# Designing a minibinder against RadC: a hydrophobic patch with basic edges

The site on RadC, a DNA repair protein from a Deltaproteobacteria bacterium, is a largely helical surface where leucines, a methionine and a phenylalanine lie among arginines and lysines. A binder has to cover the greasy groups while leaving the neighboring charges either solvated or paired. All structures and outcomes here are computed, not measured in an assay.

Target sequence: MEETVQRETTAIEIVKIQMVRDGSIEYGNKPISRPQELAELGLKLLKNADREMFILVCLNAKNFVNCIHLVAIGALDRTVVTPREVLKAALMSNAASIAFIHNHPSNDPQPSPEDVSMTKTLQKCADLFQIRVLDHVIVADDGRYESFAEKKIL

Starting binder: QLSFAEQLDLLDIASAGFDYAARNGVDVDDADFSATFEPSDDDDDDDDDYSEIEFTIGDYSFIRDGNGNIYVRRRRRR

Predicted complex (target, then binder):
Amino acid sequence: MEETVQRETTAIEIVKIQMVRDGSIEYGNKPISRPQELAELGLKLLKNADREMFILVCLNAKNFVNCIHLVAIGALDRTVVTPREVLKAALMSNAASIAFIHNHPSNDPQPSPEDVSMTKTLQKCADLFQIRVLDHVIVADDGRYESFAEKKIL
Amino acid sequence: QLSFAEQLDLLDIASAGFDYAARNGVDVDDADFSATFEPSDDDDDDDDDYSEIEFTIGDYSFIRDGNGNIYVRRRRRR
Repeated sequence: MEETVQRETTAIEIVKIQMVRDGSIEYGNKPISRPQELAELGLKLLKNADREMFILVCLNAKNFVNCIHLVAIGALDRTVVTPREVLKAALMSNAASIAFIHNHPSNDPQPSPEDVSMTKTLQKCADLFQIRVLDHVIVADDGRYESFAEKKIL
Repeated sequence: QLSFAEQLDLLDIASAGFDYAARNGVDVDDADFSATFEPSDDDDDDDDDYSEIEFTIGDYSFIRDGNGNIYVRRRRRR
């Protein structure tokens, strides 16, 4: 017996990429059809938050929420809320469409110029992946909100 | 249209493009974005000849080289 070990094969790793569940919340069992519904979801997630937080909502083809990603604390920081982080989460969630929700520390839901430019850039990137951005909603603790879709920013 | 592998690769290339734009003062807010996909063989990208994806921000294109590094070039004007 000699070099039976002259085989021409090598081990190839078989791997899987997975999302890992981090928690859950309860909300209505119906599709998202209006900005108010996104705002209500946002209030559940961000009520009494002491800082700005940026939420990605991933929706299926029937506009039901698949999952929610807390993308960042300090949503105005473009080094944290990036096309990579947003679209990676959307792709891993198999989203047909997405929406954004965030709050302001001032509790004023008026969009800033930075909010607008960031949202438009994210939308342009999502379009390359055929993922529609339905809306971006900024929420305040008292229930006021601003919808980018209603303001025709999107 | 895009396979999941292609989506991930596009995402990686586009992310490098946005990082470049931020470091070099390229205004992305008014720029057009596009991606072009060159067909590769049916193999995995074994030795295939090239990056299959070119991502563009305005006049700048981003392509992966044969070592896996993403590089930038300025697009030719019409």

The 78-residue binder lays its first helix against the target's P83, R84, L87, K88, L91 and F129, while a loop and two strands meet the target helix bearing T121, K124, C125 and L128. Throughout, residues numbered 78 or higher are the target's, and lower numbers are the binder's. Each round mutates the incumbent, the best design to that point, and only mutations that improve on it are carried forward.

## The hydrophobic contacts

Round 1 tests L11F+F33Q. The binder's L11 lies among the target's R84, L87, K88 and F129, and F33 covers T121, K124 and C125. As a result of the pair, much of the predicted affinity is lost. The model cannot place the variant reliably. A ring may crowd position 11, or glutamine may cover too little at 33; the two effects are not separable.

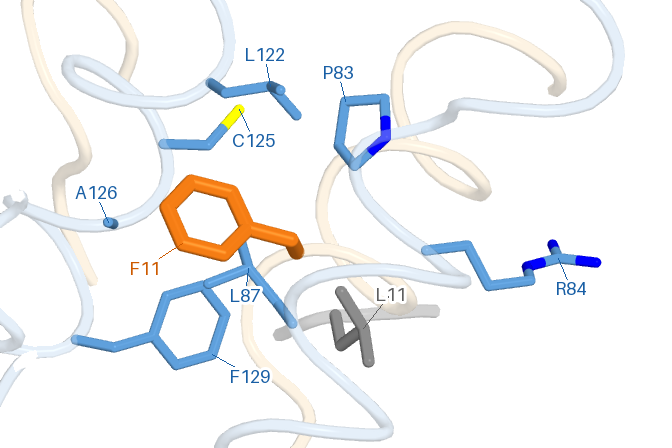
L11F laid onto the earlier pose near R84, L87 and F129, with the old side chain gray, the new one orange and target residues blue. The close-ups each come from a single predicted structure, whose polar contacts are dashed; a bond that most other predictions lack is treated as absent in the text.

Round 2 tests L10M+F55Y. L10 rests against the target's F129, and F55, on strand 2, against L128. Given both mutations, predicted binding drops sharply, and the docking is again uncertain. Methionine's flexibility or tyrosine's hydroxyl could each disturb these adjacent nonpolar contacts.

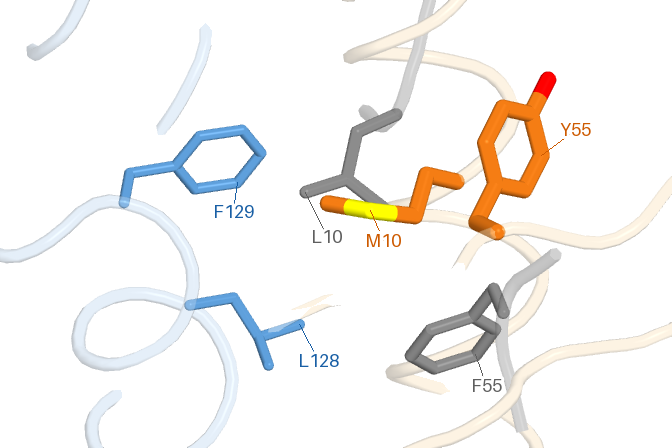
L10M+F55Y beside the target's L128 and F129.

Round 3 tests F18M+F55H. F18 reaches from helix 1 to the target's P83, T121 and C125, while F55 meets L128. The variant is predicted to bind far worse, with no dependable pose. A polar imidazole plausibly suits leucine poorly, though this pair cannot assign the blame.

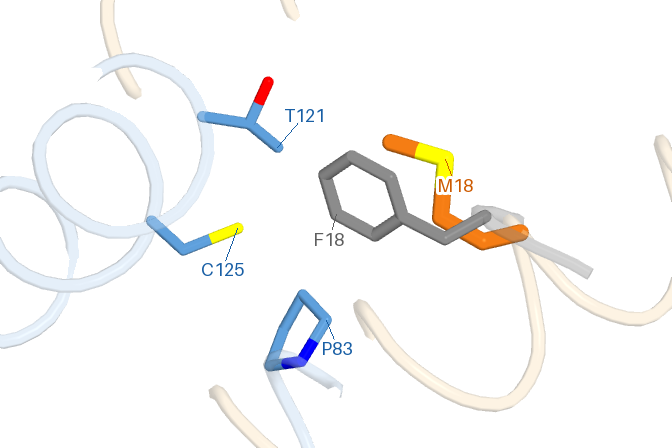
F18M laid onto the earlier pose, with the target's P83, T121 and C125.

## R84 and the strands facing L128

Round 4 tests S15D+Y71F. S15 leans on and hydrogen-bonds to the target's R84; Y71, on strand 4, has no steady target contact. The pair is predicted to make the binder more potent, and the variant becomes the incumbent. D15 forms a salt bridge with R84 as D12 gives up its own, L2 gains contacts with F129 and Q130, and F71 stays off the interface. The new charge pair is a plausible cause, though not isolated here.

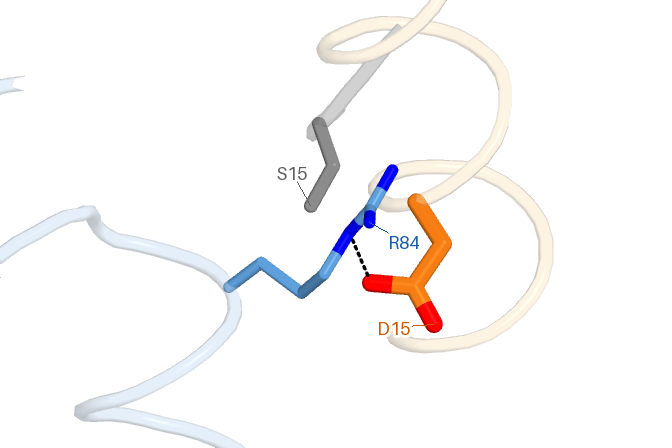
S15D next to the target's R84.

Round 5 tests D15S, removing the aspartate paired with R84 while keeping F71. As a result, predicted affinity falls steeply, and no reliable pose remains. Y71F alone therefore does not deliver the previous gain: in this background, the aspartate matters.

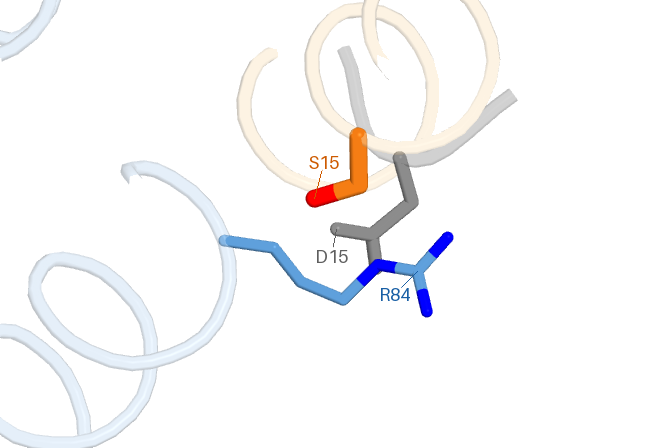
D15S laid onto the earlier pose, with the target's R84.

Round 6 tests A35F on strand 1, where alanine touches the target's L128. Given this mutation, modelled binding drops a long way. F35 still meets L128, but L2 loses F129 and Q130, while L11 and D12 gain contacts around R84. The ring may be too bulky here and tilt the binder.

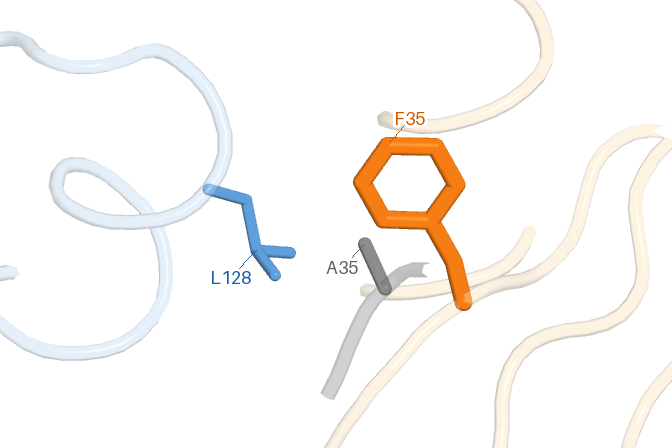
A35F against the target's L128.

Round 7 tests D15E, lengthening the acid that pairs with R84. The D15E variant is predicted to bind worse. The salt bridge survives and F18 gains T121, but F33 loses T121 and C125, and L2 loses Q130. The extra methylene may preserve the charge pair at the expense of fit elsewhere.

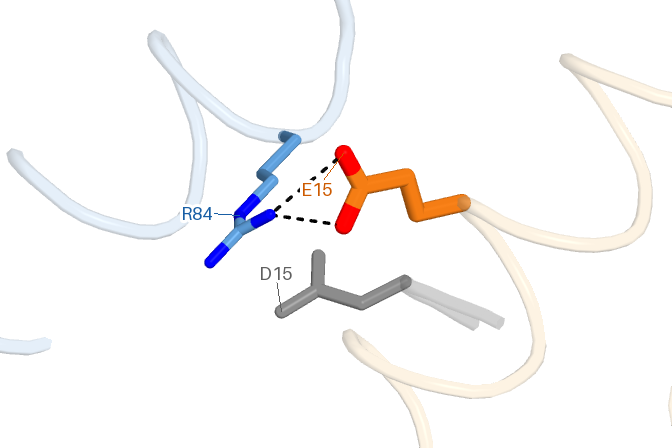
D15E beside the target's R84.

Round 8 tests F55I, replacing the ring that rests on L128. The mutation is expected to leave the binder less potent than the incumbent. I55 makes no steady target contact and the pose shifts: L2 lets go, while F4, L8 and L11 pick up M92, K88 and P83, respectively. Hydrophobicity alone seems insufficient, probably because isoleucine lacks phenylalanine's reach.

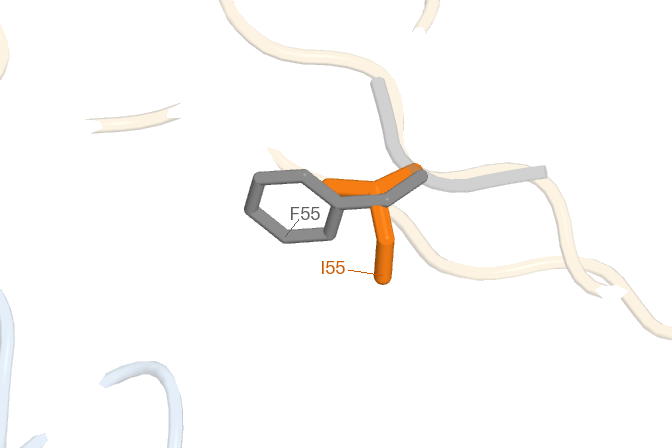
F55I, with the old binder laid onto the new pose and no target residue close enough to draw.

## Along helix 1

Round 9 tests F18M alone. In the incumbent, F18 contacts the target's P83 and C125. As a result of the mutation, predicted affinity is gained, and this variant becomes the incumbent. M18 only grazes T121, but F4 gains M92 and L11 gains R84 and L87, as L2 releases F129 and Q130. A slimmer, flexible side chain may let the helix settle. This points to F55H as the problem in round 3, although the backgrounds differ.

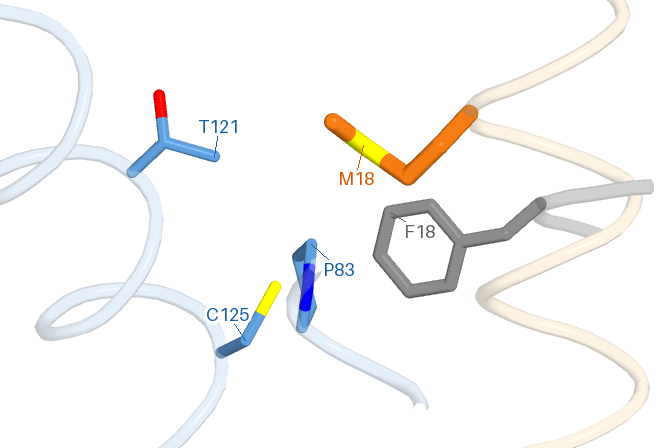
F18M near the target's P83, T121 and C125.

Round 10 tests Q7M. The glutamine lies across the target's L91 and F129. Given Q7M, predicted binding drops heavily. Methionine touches the same residues, so the contacts do not explain the loss.

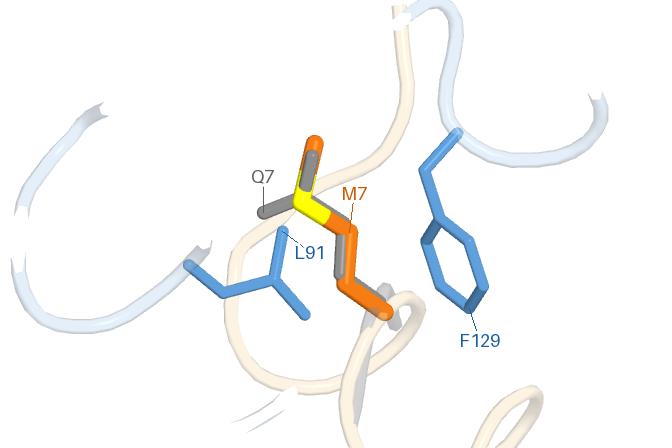
Q7M beside the target's L91 and F129.

Round 11 tests A14V, at an alanine with no steady target contact. The A14V variant is predicted to bind better and takes over as the incumbent. V14 brushes the target's C125 and L128, so its added methyl groups may fill a small gap beside this nonpolar surface.

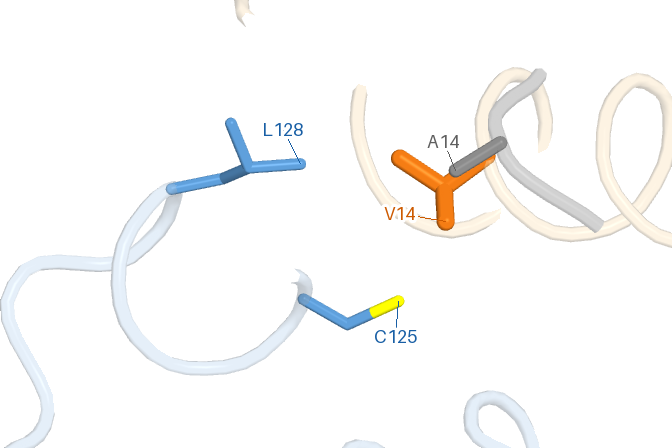
A14V near the target's C125 and L128.

Round 12 tests D15S in this newer background, where D15 touches R84 without a salt bridge. The mutation is expected to leave the binder about as potent as the incumbent. Serine keeps the contact. The contrast with round 5 suggests that, with M18 and V14 present, the interface no longer depends on this charge.

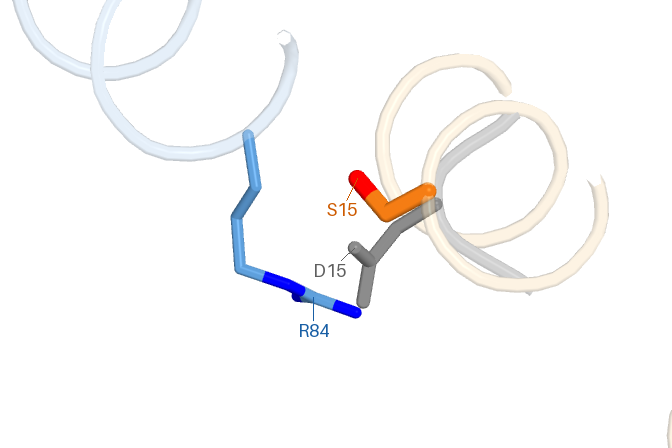
D15S with the target's R84.

Round 13 tests Q1S at the binder's N-terminus, which has no steady target contact. Predicted affinity is neither gained nor lost to any real degree. S1 skims the target's Q130, probably too lightly to matter.

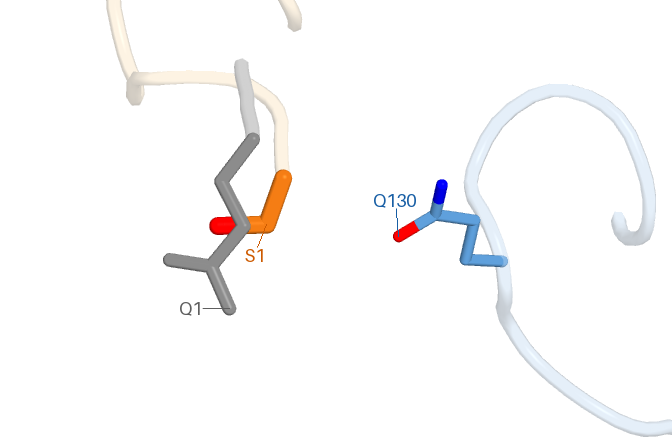
Q1S near the target's Q130.

## Around T121 and K124

Round 14 tests M18W+F33Y. M18 lightly touches the target's P83, T121 and C125, and F33 covers T121, K124 and C125. Given the pair, computed binding drops sharply. W18 contacts T121, Y33 meets K124 and L128 instead of T121 and C125, and D29 loses its hydrogen bond to S117. Two larger side chains may be competing for the same space, though either could be responsible.

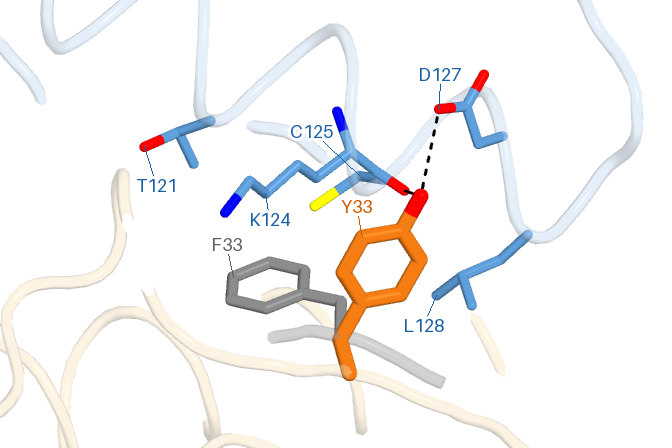
F33Y with the target's T121, K124, C125, D127 and L128.

Round 15 tests Y20W, at a helix 1 position without steady target contact. The Y20W variant is predicted to bind about as well. Tryptophan also stays off the interface, which likely explains the tolerance.

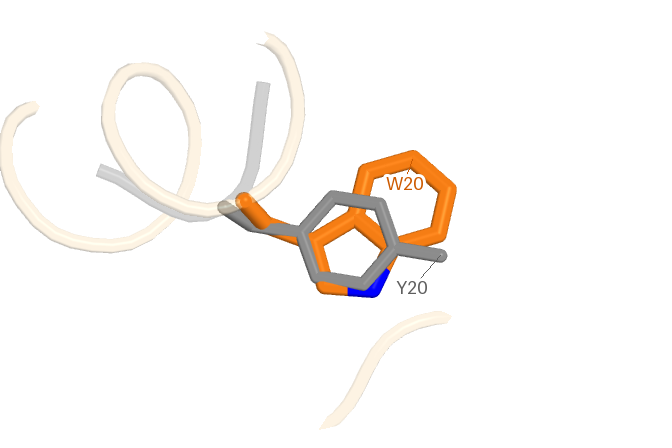
Y20W, with no target residue close enough to draw.

Round 16 tests A31F+F33W. A31 forms a backbone hydrogen bond with the target's K124, and F33 lies over T121, K124 and C125. The pair is expected to make the binder far less potent. The backbone bond persists and W33 adds L128 to the old contacts, but D29 trades its salt bridge with R78 for a hydrogen bond to T121. Extra bulk at either position may displace the loop despite the wider coverage.

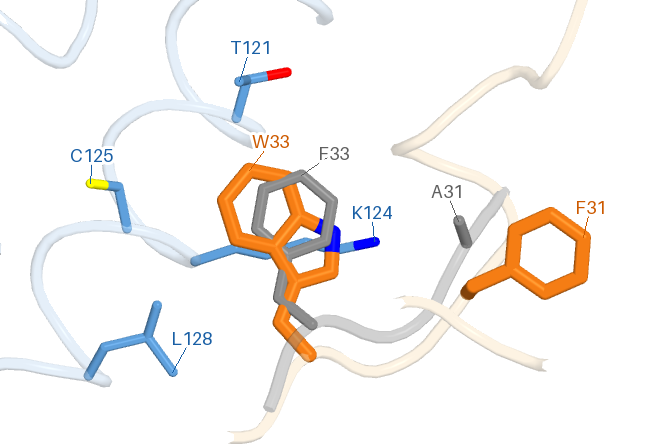
A31F+F33W around the target's T121, K124, C125 and L128.

## The helix contacts with L91 and R84

Round 17 tests Q7K+D15S. Q7 spans the target's L91 and F129, and D15 touches R84. As a result of the pair, predicted affinity barely changes. Both new residues keep those contacts. Serine was already tolerated at 15, and lysine's methylenes can presumably stand in for glutamine's.

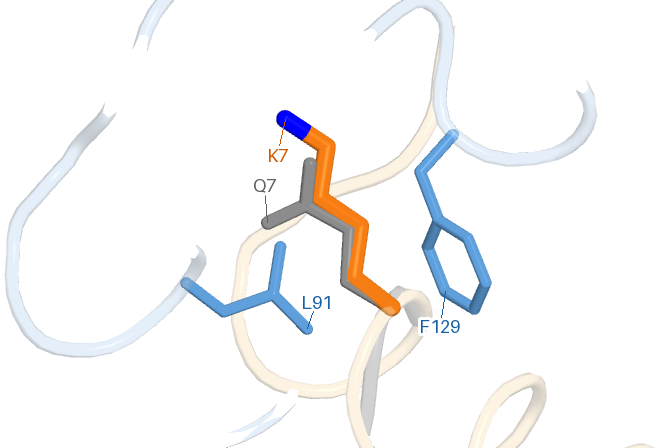
Q7K beside the target's L91 and F129.

Round 18 tests D15G, removing the side chain that rests on R84. Given this mutation, predicted binding stays level. G15 scarcely reaches R84, but the binder's D19 forms a salt bridge with it and M18 settles against C125. The acid one helical turn along may compensate.

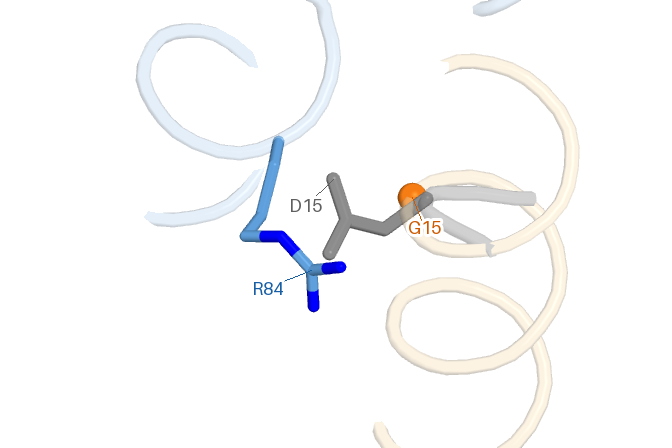
D15G near the target's R84.

Round 19 tests Q7R+E52Q. Q7 contacts L91 and F129, while E52, on strand 2, has no steady target contact. The variant is predicted to bind about as well. R7 keeps the same partners and Q52 stays off the interface. Glutamine, lysine and arginine all have a polar tip that methionine lacks, which may be what position 7 needs.

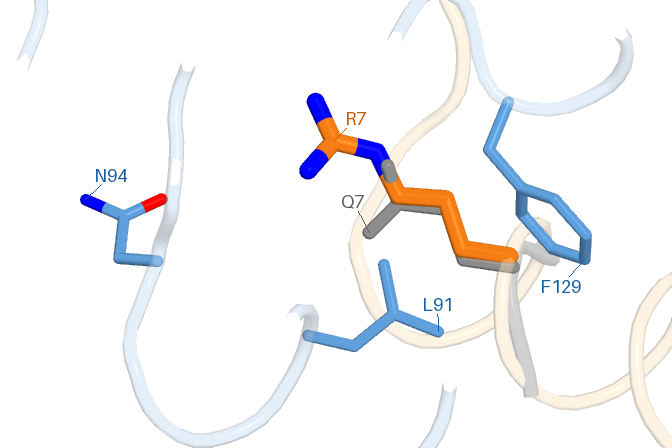
Q7R with the target's L91, N94 and F129.

## What this surface asks of a binder

The best design is the round 11 incumbent, carrying A14V+S15D+F18M+Y71F. It has a confidently modelled interface and is predicted to bind far better than the start.

Final binder: QLSFAEQLDLLDIVDAGMDYAARNGVDVDDADFSATFEPSDDDDDDDDDYSEIEFTIGDYSFIRDGNGNIFVRRRRRR

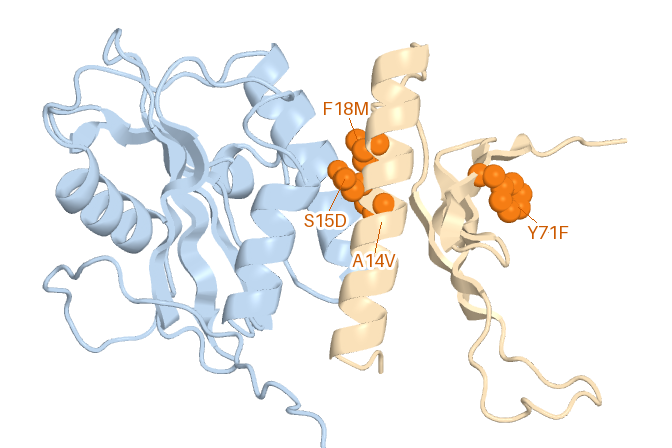
The final complex, with the target pale blue, the binder pale orange and side chains that differ from the start as orange spheres.

The predictions favor a helix with closely fitted hydrophobic side chains: F4 against the target's L91 and M92, L10 against L128 and F129, and L11 among R84, L87, K88 and F129. Near C125, valine is preferred to alanine at 14, and methionine to phenylalanine at 18. Position 7 appears to want a long side chain with a polar end. At 15, aspartate is the safest partner for R84: it beats glutamate and serine early on, although serine and glycine serve once M18 and V14 are present.

Beyond the helix, the favored design holds the target's K124 through backbone hydrogen bonds from V28, D29 and A31, with D29 also engaging R78 and S117. It keeps phenylalanine at 33, over T121, K124 and C125, and at 55, against L128.

The predictions argue against methionine at 7, phenylalanine at 35 and isoleucine at 55. With less certainty, because these come only in pairs, they also disfavor larger rings at 11, 18, 31 and 33, methionine at 10, and more polar replacements for F33 or F55.